# Reshaping a nanobody interface against a LytTR-type domain protein

The target was a bacterial HTH LytTR-type domain-containing protein, possibly a single domain of it: MKINEYQQDDILEDRIDFYYRRKTQEVTDILDFLKKHRLRLSGKTNEREILFSLNEVYYFESVDKKIFAYLEHEVVQIDDLRLQDLENAYFELGFIRVNKSTVLNVYKINALKPALNMRVVALLDNGEKIQINRSYKAKFNSFLNMMNQGGF

The starting binder was a nanobody of 122 residues: QVQLVESGGGLVQAGGSLRLSCAASGLIFRLYTMGWFRQAPGKEREFVAAIFSEGNADYADSVKGRFTISRDNSKNTQYLQMNSLKPEDTAVYYCAAGDPFPSGEPDDYAYWGQGTQVTVSS

The site combined a strand running from Asn110 to Pro114 of the target with a helical surface bearing Asn141, Leu144, Asn145, Met147 and Asn148. The nanobody's CDR2 loop met the strand, while CDR1 and CDR3 reached both surfaces. Residues are numbered sequentially along each chain, without an antibody numbering scheme. All structures and outcomes were computed, and none was measured experimentally.

## Step 1: Tyrosine in place of Glu54

Tyrosine in place of Glu54, in CDR2, improved predicted binding. The glutamate had rested only against the target's Lys113, whereas the tyrosine also covered Leu112 and Pro114. A broad ring probably suited this largely nonpolar stretch. Although the binder's Ile28 lost contact with target Met147, this design became the running best.

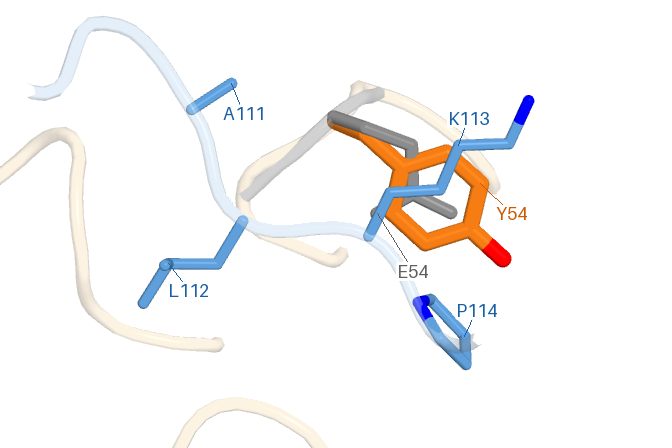
Tyrosine (orange) in place of Glu54 (gray), with target residues Ala111, Leu112, Lys113 and Pro114 in blue. These views use one predicted model apiece and draw its polar contacts as dashes; the description keeps to bonds found in a majority of the models.

## Step 2: Phenylalanine in place of Leu31, histidine in place of Tyr32

Predicted binding was greatly reduced by phenylalanine in place of Leu31 together with histidine in place of Tyr32, both in CDR1. Phenylalanine kept the leucine's contacts and added target Val106. Histidine still hydrogen-bonded to target Asn148 but lacked the tyrosine's bonds to Asn145 and the Leu144 backbone. Among other shifts, the binder's Val2 and Tyr111 lost their contacts with target Asn148. Lost hydrogen bonds were a plausible cause, though neither substitution was isolated. Both were discarded.

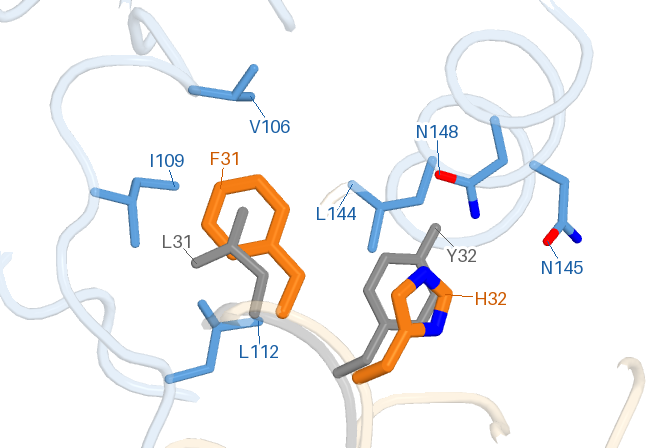
Phenylalanine in place of Leu31 and histidine in place of Tyr32, with target Val106, Ile109, Leu112, Leu144, Asn145 and Asn148.

## Step 3: Asparagine in place of Pro100

With asparagine in place of Pro100, in CDR3, predicted binding was improved. The proline had lain against target Leu112, while the asparagine only grazed Lys137 and Asn141. The binder's Ile28 regained target Met147, and its Tyr32 lost the bond to the target's Leu144 backbone. These contacts did not clearly explain the gain, although removing a rigid proline may have relaxed the loop. The substitution was carried forward.

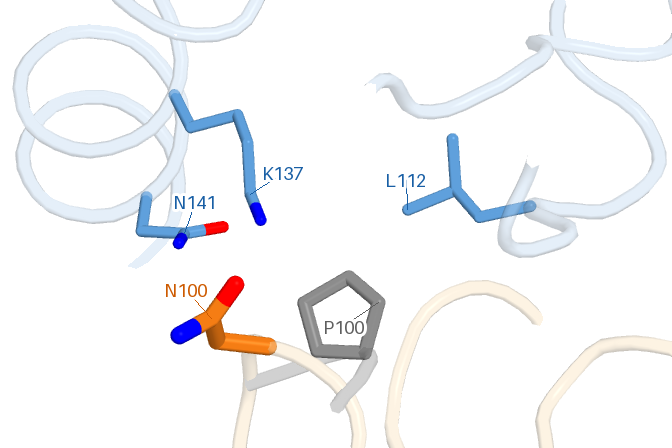
Asparagine in place of Pro100, with target Leu112, Lys137 and Asn141.

## Step 4: Leucine in place of Gly26

Leucine in place of Gly26, in CDR1, left predicted binding essentially unchanged. Both residues merely brushed target Asn148. The neighbouring binder residues Leu27 and Ile28 gained contacts, including a hydrogen bond from the Leu27 backbone to target Asn148, but binder Tyr111 lost its bond to that asparagine. Gains and losses may have cancelled, and the running best kept glycine.

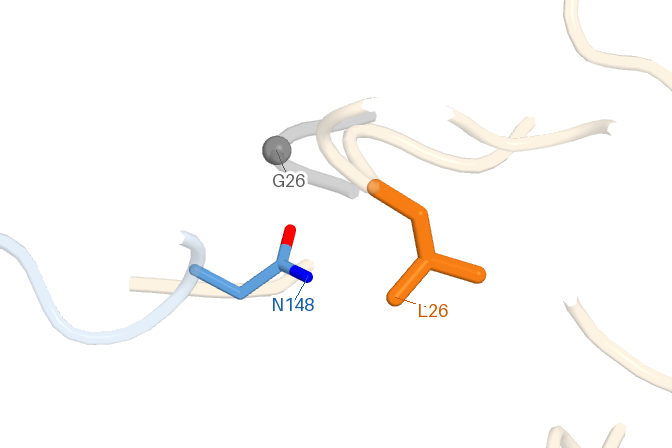
Leucine in place of Gly26, with target Asn148.

## Step 5: Glutamine in place of Ser53

Glutamine in place of Ser53, in CDR2, sharply reduced predicted binding. The serine had nestled against target Leu112 and hydrogen-bonded to its backbone. The variant could not be placed reliably on the target, so its contacts were unknown, but a long side chain may not fit so near the strand. Serine stayed.

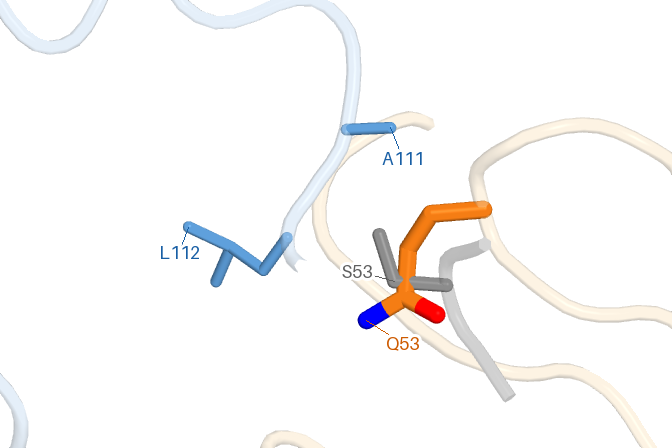
Glutamine in place of Ser53, with target Ala111 and Leu112.

## Step 6: Leucine in place of Ile28, isoleucine in place of Leu31

A large reduction in predicted binding followed from leucine in place of Ile28 combined with isoleucine in place of Leu31. Within CDR1, residue 28 moved from target Met147 to Val106, while residue 31 still met target Ile109, Leu112 and Leu144. The binder's Tyr32 and Asp99 both lost their hydrogen bonds to target Asn145. Altered branching thus seemed enough to disturb nearby polar contacts, though either substitution could have been responsible. Neither was kept.

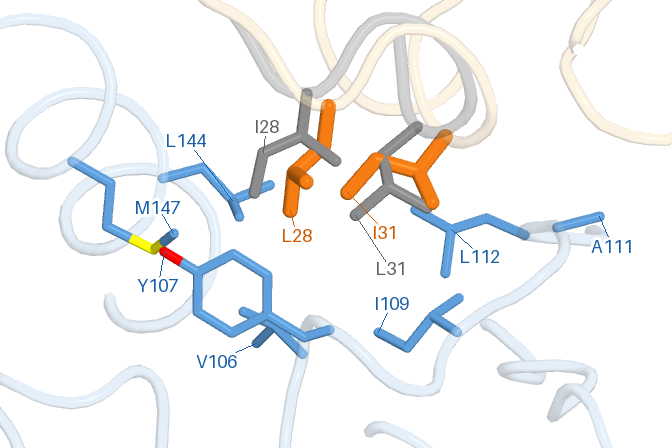
Leucine in place of Ile28 and isoleucine in place of Leu31, with target residues including Val106, Ile109, Leu112, Leu144 and Met147.

## Step 7: Threonine in place of Ile28

Predicted binding was strongly reduced with threonine in place of Ile28. Isoleucine had pressed against target Met147, but threonine only skimmed Asn148, and the binder's Arg30 lost its hydrogen bond to the target's Tyr107 backbone. Threonine was probably too small and polar for this patch, and the running best retained isoleucine.

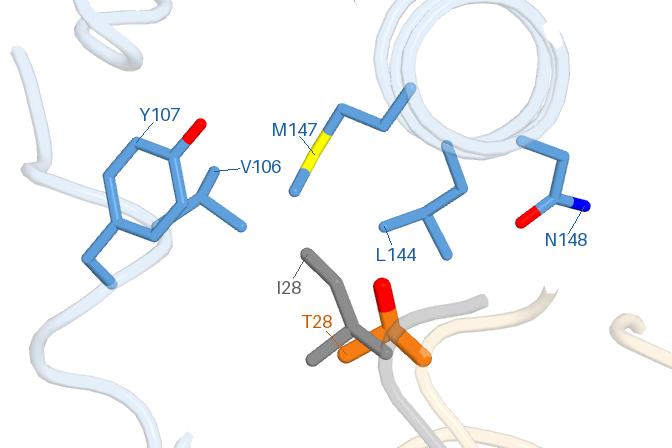
Threonine in place of Ile28, with target Val106, Tyr107, Leu144, Met147 and Asn148.

## Step 8: Serine in place of Tyr54

Serine in place of Tyr54 greatly reduced predicted binding and was dropped. No dependable model of the complex emerged. Presumably so short a side chain could not replace the ring's coverage of target Leu112, Lys113 and Pro114, despite also carrying a hydroxyl group.

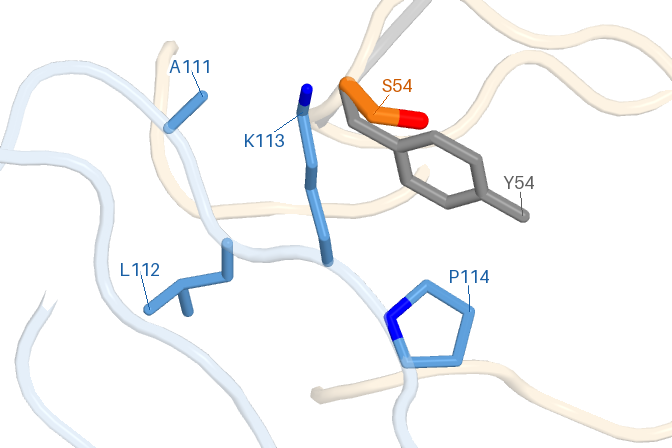
Serine in place of Tyr54, with target Ala111, Leu112, Lys113 and Pro114.

## Step 9: Threonine in place of Leu27

With threonine in place of Leu27, in CDR1, predicted binding was much reduced. Both residues made only glancing contact with target Asn148, so the contacts offered no explanation. The leucine, which was retained, may have supported the shape of the loop.

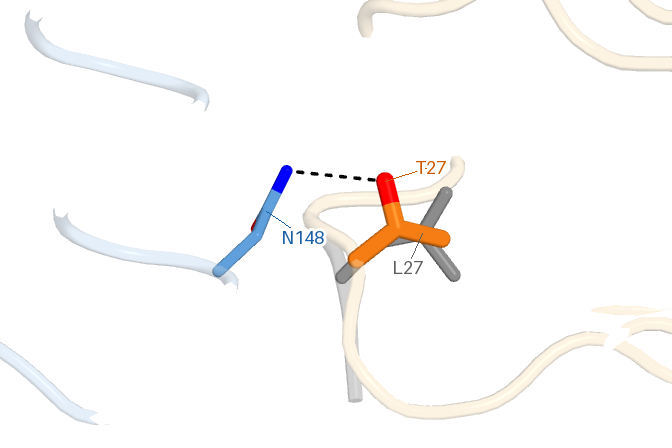
Threonine in place of Leu27, with target Asn148.

## Step 10: Leucine in place of both Gly26 and Tyr54

Leucine in place of both Gly26 and Tyr54 reduced predicted binding. Residue 26 still hardly reached target Asn148, while nearby CDR1 contacts shifted. Leu54 held on to target Lys113 but gave up Leu112 and Pro114. Since leucine at 26 had been neutral alone, loss of the ring was the likelier cause. The pair was set aside.

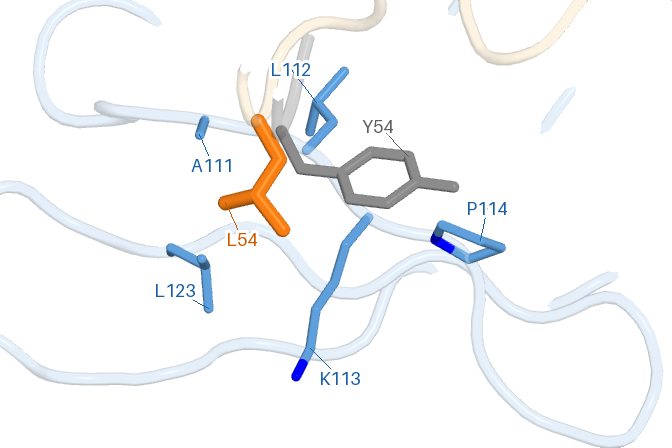
Leucine in place of Tyr54, with target Ala111, Leu112, Lys113, Pro114 and Leu123.

## Step 11: Leucine in place of Tyr54

On its own, leucine in place of Tyr54 reduced predicted binding by a wide margin. It touched target Ala111, Lys113 and Leu123 but missed Leu112 and Pro114, and binder Ile28 parted from target Met147. Hydrophobicity alone appeared insufficient, and tyrosine stayed. The milder loss in step 10 suggested that Leu26 had partly compensated there.

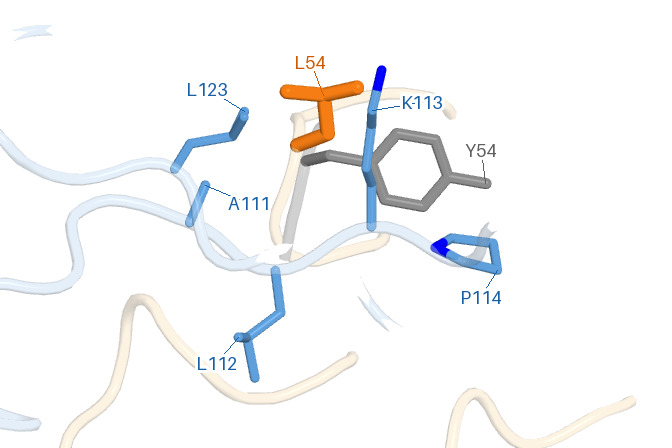
Leucine in place of Tyr54, beside target Ala111 through Pro114 and Leu123.

## Step 12: Valine in place of Ser53

Predicted binding was severely reduced by valine in place of Ser53, and the variant's position on the target was uncertain. Valine is branched and has no hydroxyl to offer the target's Leu112 backbone. Together with the glutamine result, this suggested a need for both small size and hydrogen bonding. The running best stood.

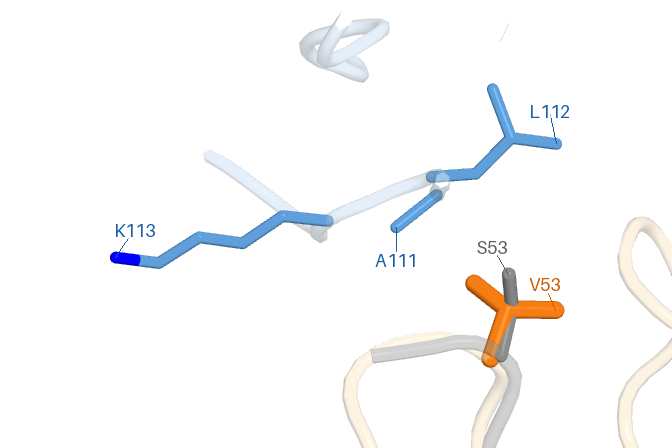
Valine in place of Ser53, with target Ala111, Leu112 and Lys113.

## Step 13: Isoleucine in place of Gly26, asparagine in place of Asp99

Together, isoleucine in place of Gly26 and asparagine in place of Asp99 improved predicted binding. In CDR3, Asn99 preserved the aspartate's packing against target Asn141 and its hydrogen bond to Asn145. It added a bond to the Asn141 backbone, plausibly because an amide can donate a hydrogen bond where a carboxylate cannot.

Ile26, like the glycine, scarcely met target Asn148. However, the binder's Leu27 backbone gained a bond to that asparagine as binder Tyr111 lost its own, and Ile28 spread onto target Val106 and Tyr107. The credit could not be divided between the substitutions, and both entered the running best.

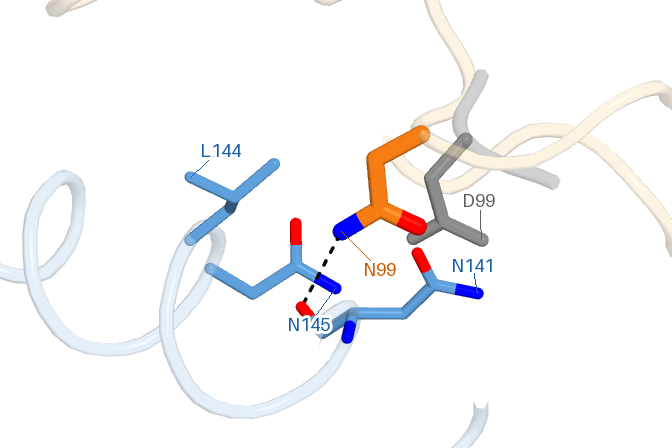
Asparagine in place of Asp99, with target Asn141, Leu144 and Asn145.

## Step 14: Aspartate in place of Tyr54

Aspartate in place of Tyr54 reduced predicted binding. Like the original glutamate, it lay against target Lys113 alone. Neither its charge nor a new bond from binder Tyr32 to the target's Asn145 backbone seemed to repay the lost packing, and it was not adopted.

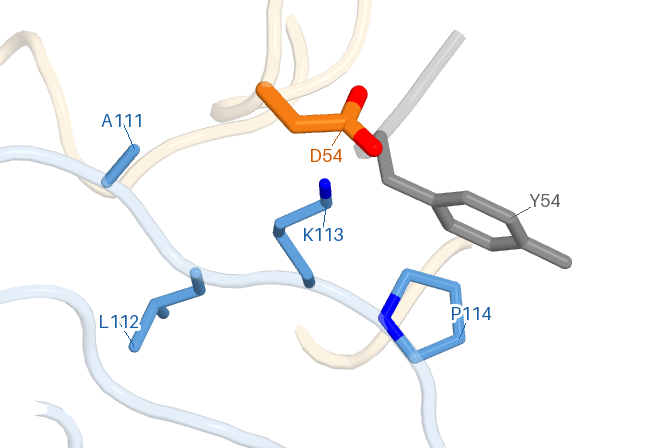
Aspartate in place of Tyr54, with target Ala111, Leu112, Lys113 and Pro114.

## Step 15: Methionine in place of Tyr54

With methionine in place of Tyr54, predicted binding was reduced. The flexible chain reached target Lys113 and Leu123 but left Leu112 and Pro114, again suggesting that a flat ring matched the strand better. Tyrosine remained.

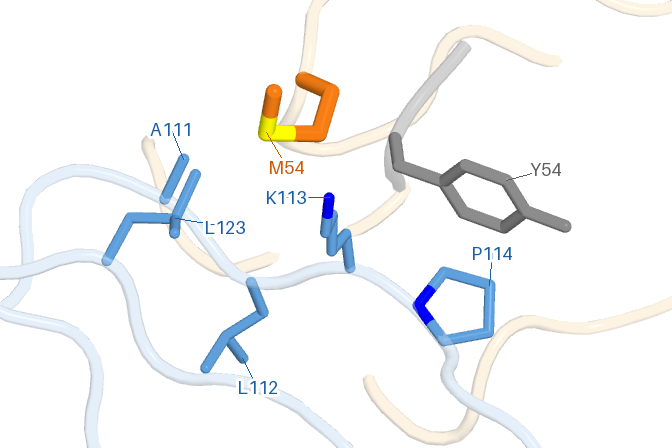
Methionine in place of Tyr54, with target Ala111, Leu112, Lys113, Pro114 and Leu123.

## The final design

The best design overall came from step 13: QVQLVESGGGLVQAGGSLRLSCAASILIFRLYTMGWFRQAPGKEREFVAAIFSYGNADYADSVKGRFTISRDNSKNTQYLQMNSLKPEDTAVYYCAAGNNFPSGEPDDYAYWGQGTQVTVSS

It carried isoleucine in place of Gly26, tyrosine in place of Glu54, and asparagine in place of both Asp99 and Pro100. Predicted binding was greatly improved over the start, and the interface was modelled with confidence.

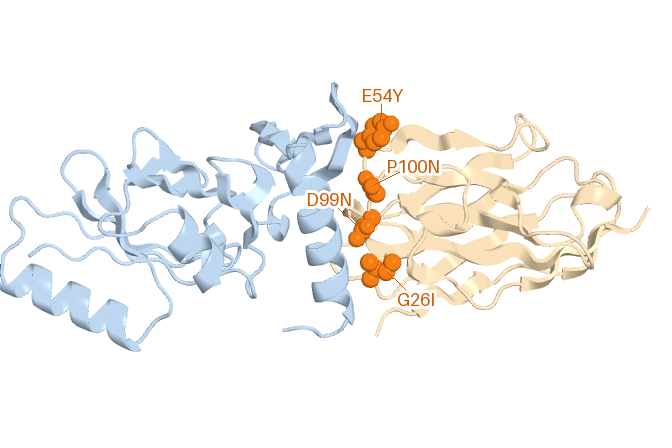
The final complex, with the target pale blue, the binder pale orange and the side chains that differ from the start as orange spheres.

## What this target wants from a binder

Along the target's strand, the predictions favored a small hydrogen-bonding serine at binder position 53, against Leu112, and an aromatic tyrosine at 54, spanning Leu112 to Pro114. The binder's Phe101, never varied, covered the same stretch and target Val120.

In CDR1, they favored leucine at 27 and isoleucine at 28, both nonpolar partners for target Met147. Binder Leu31 lay among target Ile109, Leu112 and Leu144, and binder Tyr32 hydrogen-bonded to target Asn145 and Asn148, although these positions were changed only in paired substitutions. The binder's Arg30, also never varied, bonded to the target backbone at Tyr107 and Ile109. In CDR3, the predictions preferred asparagine to proline at 100 and, at least alongside Ile26, a neutral amide at 99 facing target Asn141 and Asn145.

The predictions argued against larger residues at binder position 53, against small, acidic or aliphatic residues at 54, and against threonine at 27 or 28. They also disfavored seemingly conservative CDR1 combinations that cost hydrogen bonds to the target's Asn145.